Reading the interface between a minibinder and a Pseudomonas DUF7693 protein

The starting design is a helical minibinder of 89 residues that lays its second helix across a mostly helical patch of a DUF7693 domain-containing protein from Pseudomonas. All structures and binding outcomes here are predictions, with no experimental measurement behind them.

Target sequence: MSAAPLSSRETCQLFRDIALGIRTLRNLDETPWADALGATMVVGADGWIITLRIHEDGRFHCERCESLDGRVYAFDSSQRYGTDPIELLSTWELARLATLLGEM

Starting binder sequence: SDPAKIRAAYRAAKAIFAEFAGGSDEENHYYASSALVLVLSLSMAGVPDRGVIKRELKRHLRELDGLDPRVVTDELADRLLDAFAEVMQ

Structure prediction before any mutation:
């Protein structure tokens, strides 16, 4: 049996830490933001690995997040409202993340 | 605002929650970061009055999962707002 999956709350906390600057975001696949529109971008934060799906309009969601201890959150389009960690973030956090991602 | 000031505010808040709530490191991390995001959001929205910010902070903290609402006292809120003073400028 695998370990418990990474929860959306735990994943949301990671994004909050990044927005606050407590954890530093890094572009792991070196794809700049403009080239990731309609595709994915792989970023890191203190050993965590995050795959973002970037929509053509610039909105994004967390496709996958792997914690340092190897637990995984994976986006499931059949999930209920409020389980997408990006949807759990405040407007301030989202604006801050968009800024940080756009600088990549 | 200044990332060093945000990190200092976060660390001070985490220590304050350790004192008042006695939670695990991860729980206090959640409480401290939640409190800090709220205060930064209110400050950026132009809410000027410390009394208004304090009331909203206490309301927010009472809604956090795992935090006993009985520890959300005026003393806790004042300690947090003092710790956040430099990031609210």
């Amino acid at each position: 049996m695998s370990a418990a999956p990474l929860s959306s709350r735990e994943t949301c906390q990671l994004f909050r830490d990044i927005a606050l600057g407590i954890r530093t975001l890094r572009n792991l696949d070196e794809t700049p933001w403009a080239d990731a529109l309609g595709a994915t971008m792989v970023v890191g934060a203190d050993g965590w690995i995050i795959t973002l799906r970037i929509h053509e309009d610039g909105r994004f969601h967390c496709e996958r997040c792997e914690s340092l201890d190897g637990r995984v959150y994976a986006f499931d389009s059949s999930q209920r409202y409020g389980t997408d960690p990006i949807e759990l973030l405040s407007t301030w956090e989202l604006a801050r993340l968009a800024t940080l991602l756009g600088e990549m | 605002s200044d990332p060093a000031k945000i990190r200092a505010a976060y660390r001070a808040a985490k220590a304050i929650f350790a004192e008042f709530a006695g939670g695990s490191d991860e729980e206090n991390h959640y409480y401290a970061s939640s409190a800090l995001v709220l205060v930064l959001s209110l400050s950026m929205a132009g809410v000027p009055d410390r009394g208004v910010i304090k009331r909203e902070l206490k309301r927010h903290l009472r809604e956090l999962d795992g935090l006993d609402p009985r520890v959300v006292t005026d003393e806790l809120a004042d300690r947090l707002l003092d710790a956040f003073a430099e990031v609210m400028q």

The early part of binder helix 2 is polar: His29, Ser33 and Ser34 hydrogen-bond to target Asp17, Gln13 and Arg16, respectively. Further along, Leu36, Val37, Leu40 and Met44 cover a hydrophobic surface around target Leu20 and Trp92. From helix 1, Ile6 and Tyr10 reach target Leu20 and Ile22, while loop residue Asp65 forms a salt bridge with target Arg9. Each variant is made from, and compared with, the best design so far, called the baseline.

Y30D replaces a helix 2 tyrosine that only grazes target Gln13 and Arg16. Provided Y30D is present, the binder's hold is predicted to loosen greatly. The complex has no reliable arrangement, and such light contacts do not explain so large a loss.

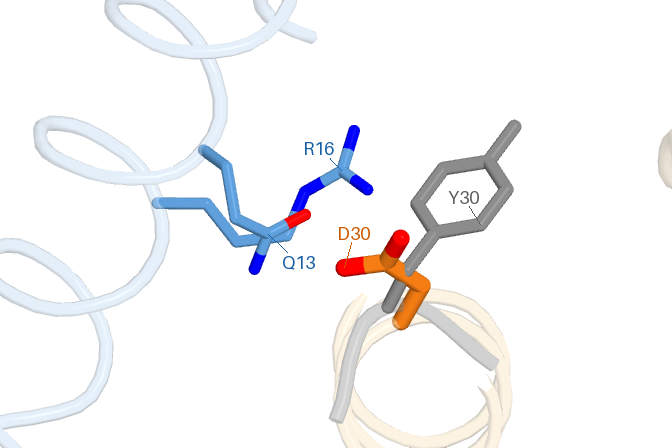
Y30D beside target Gln13 and Arg16, with the old side chain gray, the new one orange and target residues blue. Each close-up shows one of several predicted models, with close polar atoms joined by dashes; the text follows the consensus of the predictions, so the two can differ.

V37H changes a valine in the middle of helix 2, nestled among target Arg16, Leu20, Trp92 and Glu93. Were the binder to take on V37H, the expected result would be a large loss of binding. The binder cannot be placed with confidence, probably because a bigger, polar ring fits poorly into this enclosed space.

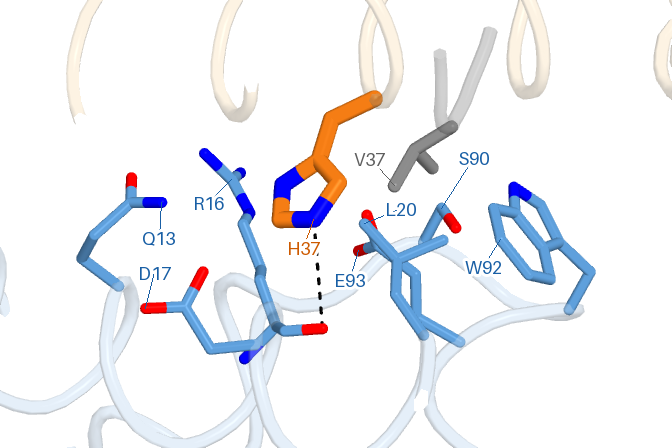
V37H among target Arg16, Leu20, Trp92 and Glu93.

L36Y/L40I/D65E alters the leucines resting on target Leu20 and Trp92, along with the aspartate paired with target Arg9. Looking at this combination, the computed binding verdict is strongly unfavorable. No dependable complex emerges. Reshaping the hydrophobic face may spoil its fit, but no single substitution can be blamed.

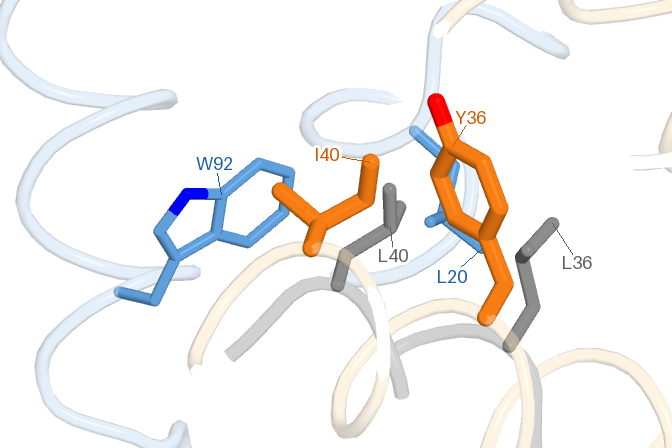
L36Y and L40I with target Leu20 and Trp92.

S34W puts tryptophan in place of the serine that hydrogen-bonds to target Arg16. With S34W, the binder is predicted to hold the target less firmly. Its placement becomes uncertain. The likely reasons are the missing hydroxyl and the difficulty of fitting an indole ring where a small side chain sat.

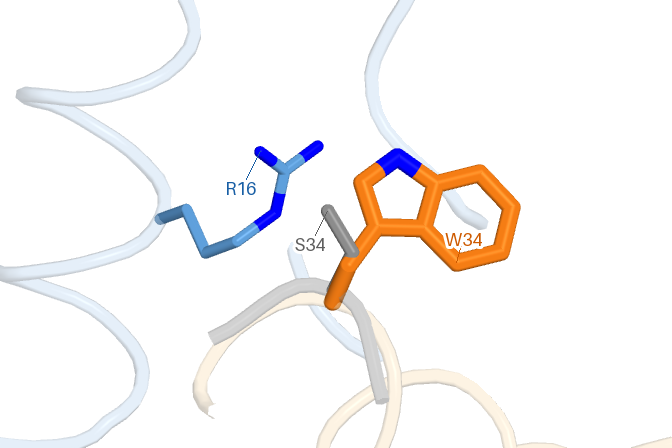
S34W next to target Arg16.

S33T adds a methyl group to the serine that hydrogen-bonds to target Gln13 and leans against Arg16. Provided S33T is present, the modelled hold on the target tightens, and this variant becomes the baseline. Thr33 keeps those contacts and also reaches target Leu20. Threonine seems to suit this border between polar and nonpolar surface, gaining hydrophobic contact without giving up the hydroxyl.

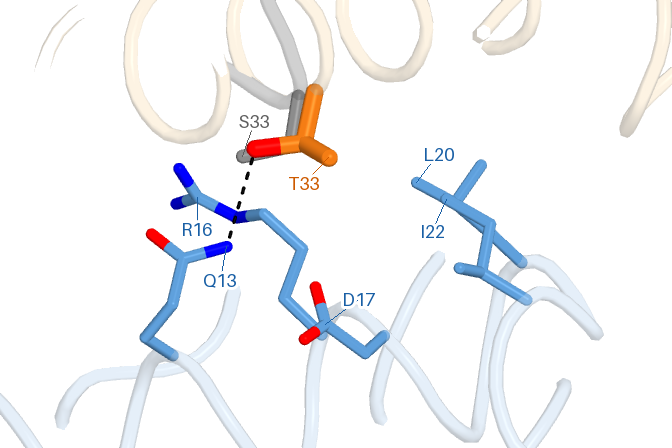
S33T with target Gln13, Arg16 and Leu20.

L38F/S43R/I53V changes two residues in helix 2 and one in helix 3, none in steady contact with the target. Were the binder to take on all three, the result would be an improvement in predicted binding, so they are carried forward. The new side chains make no lasting target contact either. Elsewhere, binder His29 gains contact with target Ile22, binder Met44 meets target Thr91, and binder Glu26 no longer lies near the like charge of target Glu10. A small shift in how the binder sits could be responsible, though which substitution causes it is unknown.

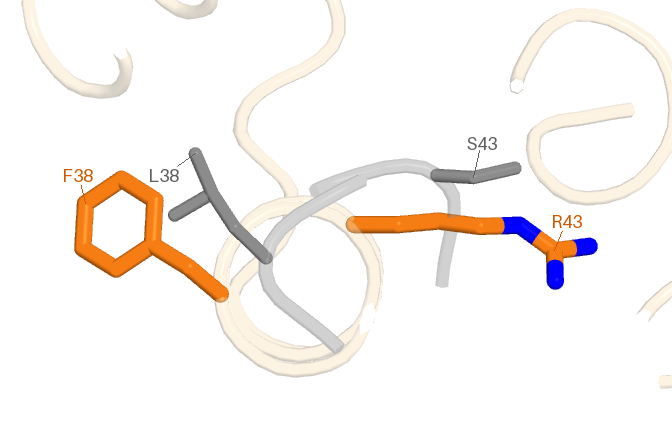
L38F and S43R, with no target residue near enough to draw.

V37T swaps a methyl for a hydroxyl on the valine surrounded by target Arg16, Leu20, Trp92 and Glu93. Looking at V37T, the predicted verdict on binding is unfavorable. Thr37 keeps the same neighbors and even adds a hydrogen bond to target Glu93. That bond probably fails to repay the cost of taking a hydroxyl out of water. Together with V37H, this suggests a site that prefers a compact, nonpolar residue.

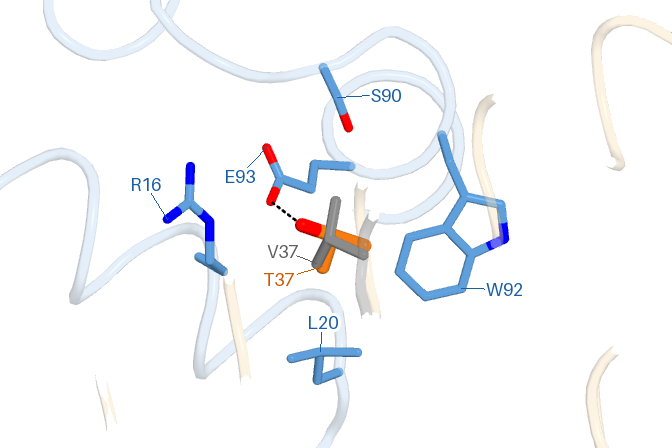
V37T among target Arg16, Leu20, Trp92 and Glu93.

L40Y replaces the helix 2 leucine lying against target Trp92. With L40Y, the binder is expected to hold the target far less firmly. Tyr40 still meets Trp92, but binder His29 loses target Ile22 and binder Met44 loses target Thr91. Losses at both ends of the helix suggest that the longer side chain levers it out of position.

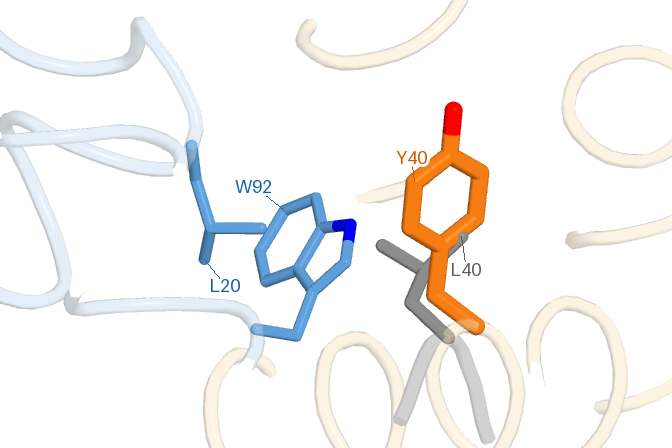
L40Y with target Leu20 and Trp92.

I6F/T33D/L36F changes binder residues that all touch target Leu20, with Thr33 also contacting Arg16 and hydrogen-bonding to Gln13. Provided these substitutions are present, the computed hold loosens sharply. No convincing binding position remains. New rings and a charge may crowd Leu20 and disturb its nonpolar surroundings, although their effects cannot be separated.

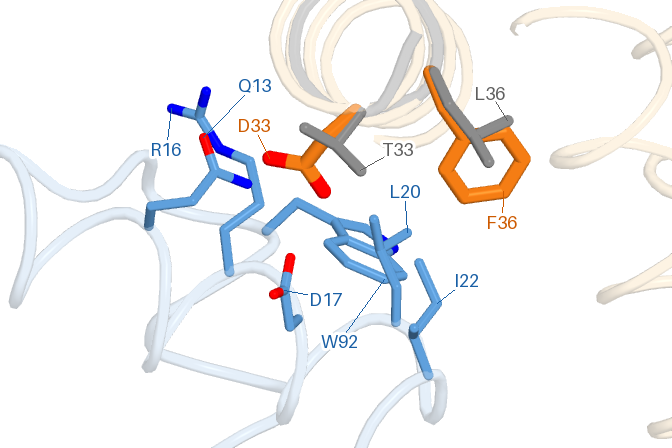
T33D and L36F laid onto the baseline's pose, near target Gln13, Arg16, Asp17 and Leu20.

Y30L/T33W/L40D runs along helix 2, where Tyr30 brushes target Gln13, Thr33 engages Gln13, Arg16 and Leu20, and Leu40 covers Trp92. Were the binder to adopt this set, the modelled result would be a severe loss of binding. The new contacts cannot be read reliably. Bulk at position 33 and a charge against target Trp92 are both plausible causes.

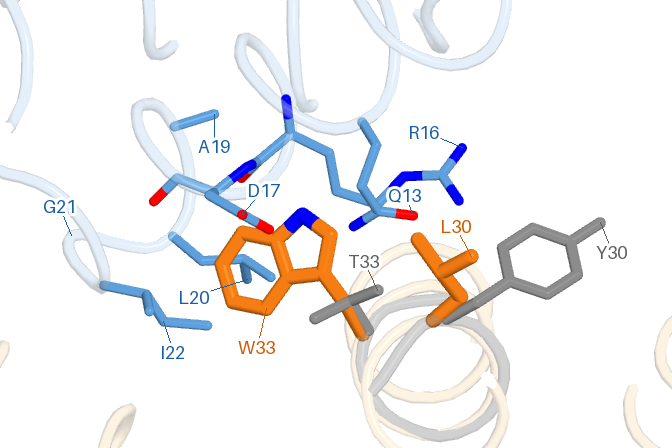
T33W and Y30L laid onto the baseline's pose, near target Gln13, Arg16 and Leu20.

H29T shortens the histidine that hydrogen-bonds to target Asp17 and rests against Gln13 and Ile22. Looking at H29T, the predicted verdict is heavily unfavorable. The binder finds no well-defined position. Threonine can form hydrogen bonds, but it probably lacks the reach and flat surface that let histidine span these neighbors.

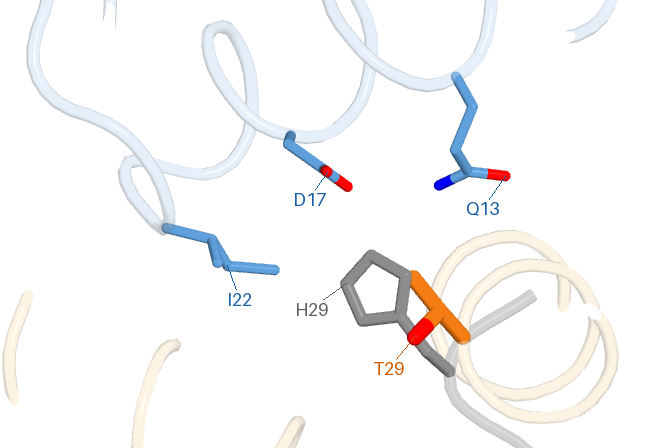
H29T with target Gln13, Asp17 and Ile22.

S34T modifies the serine that hydrogen-bonds to target Arg16. With S34T, the binder is predicted to hold the target about as firmly, and the baseline keeps serine. Thr34 makes the same bond. Set beside S34W, this suggests that a small hydroxyl-bearing side chain is enough here, with nothing evident to gain from the methyl.

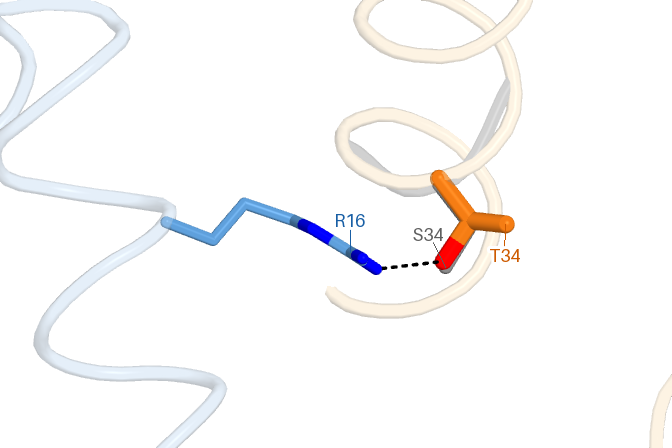
S34T next to target Arg16.

S41D places a carboxylate late in helix 2, where the baseline's serine hydrogen-bonds to Ser90 in a target loop. Provided S41D is present, the hold is expected to tighten, and the substitution joins the baseline. Asp41 hydrogen-bonds to the backbone of target Thr91 and Trp92 and lies against Trp92, while binder Val37 loses touch with that tryptophan. These target residues begin a helix, where backbone NH groups lack their usual partners and the helix dipole favors negative charge. Aspartate probably caps that helix end.

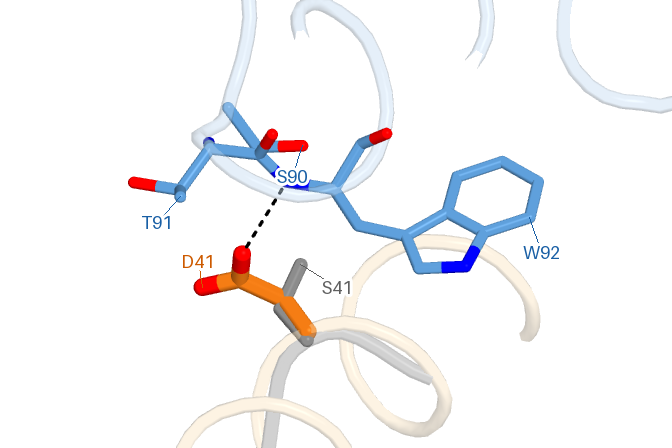
S41D with target Ser90, Thr91 and Trp92.

R43A trims a helix 2 arginine that has no persistent target contact. Were the binder to take on R43A, the result would be essentially no change in computed binding, so Arg43 stays. Ala43 is likewise out of contact, which suggests that the arginine side chain is not needed to maintain the gain from L38F/S43R/I53V.

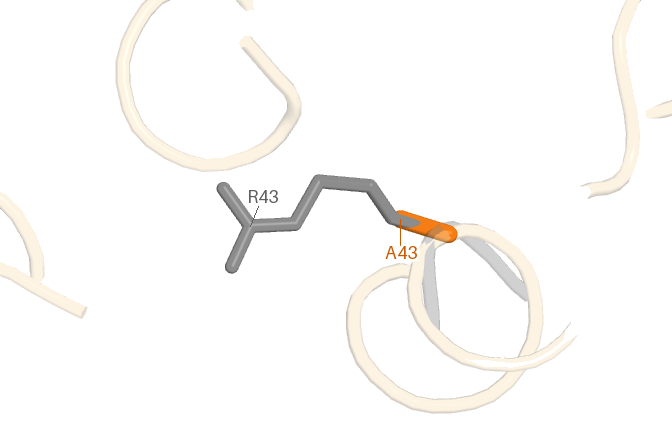
R43A, with no target residue near enough to draw.

Y10F/Y30F/M44A removes hydroxyls from Tyr10, which touches target Ile22, and Tyr30, which skims target Gln13, and shortens the methionine lying over target Thr91 and Trp92. Looking at this set, the modelled binding verdict is unfavorable. Phe10 still meets Ile22, Phe30 lightly brushes target Arg9, Gln13 and Arg16, and binder His29 gains packing with target Asp17. However, Ala44 hardly reaches Trp92, and binder Asp41 loses its bond to the Thr91 backbone. Losing the methionine may unsettle this end of the interface, but that substitution is not tested alone.

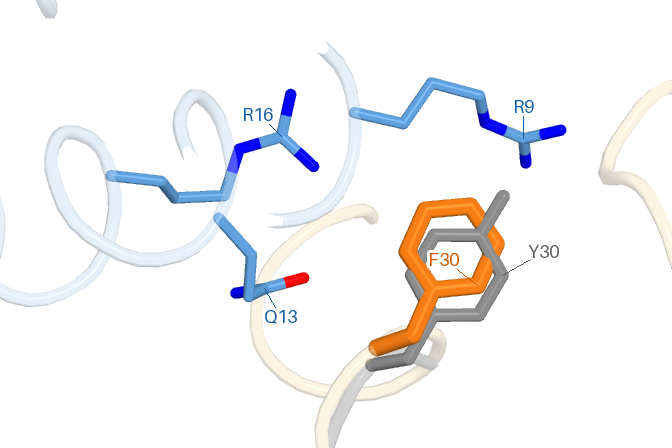
Y30F with target Arg9, Gln13 and Arg16.

E27D/P48F/M88V changes residues in helix 2, a loop and helix 4, all without steady target contacts. With these substitutions, the binder is predicted to hold the target about as firmly, and they are not kept. The replacements also stay clear of the target, which probably explains the tolerance.

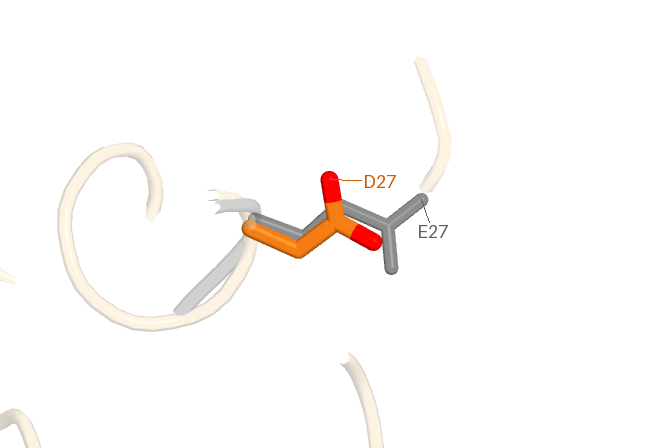
E27D, with no target residue near enough to draw.

The best design overall is S33T/L38F/S41D/S43R/I53V. It is predicted to bind far better than the starting design, and its interface is modelled with confidence.

Final binder sequence: SDPAKIRAAYRAAKAIFAEFAGGSDEENHYYATSALVFVLDLRMAGVPDRGVVKRELKRHLRELDGLDPRVVTDELADRLLDAFAEVMQ

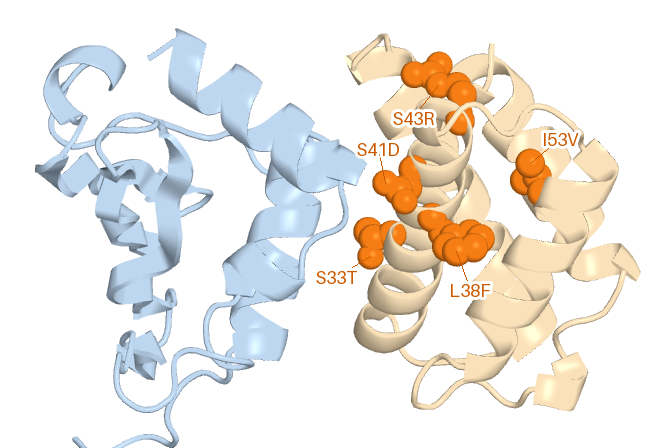
The final complex, with the target pale blue, the binder pale orange and side chains that differ from the start as orange spheres.

For this target, the predictions favor a binder helix with a hydrophobic middle and polar anchors on either side. On one side, they favor histidine at 29 for target Asp17, threonine at 33 to bridge target Gln13 and Leu20, and serine or threonine at 34 for target Arg16. On the other, they favor aspartate at 41, facing the backbone of target Thr91 and Trp92. Binder Val37 and Leu40 supply closely fitted aliphatic side chains for the Leu20 and Trp92 surface. Ile6, Tyr10, Leu36 and Met44 complete the binder's packing, though they are varied only in combinations.

The predictions argue against polarity at 37, large aromatic rings at 34 or 40, a shorter side chain at 29, and aspartate in place of Tyr30. Positions away from the interface appear more forgiving, and changing them can even improve the modelled fit.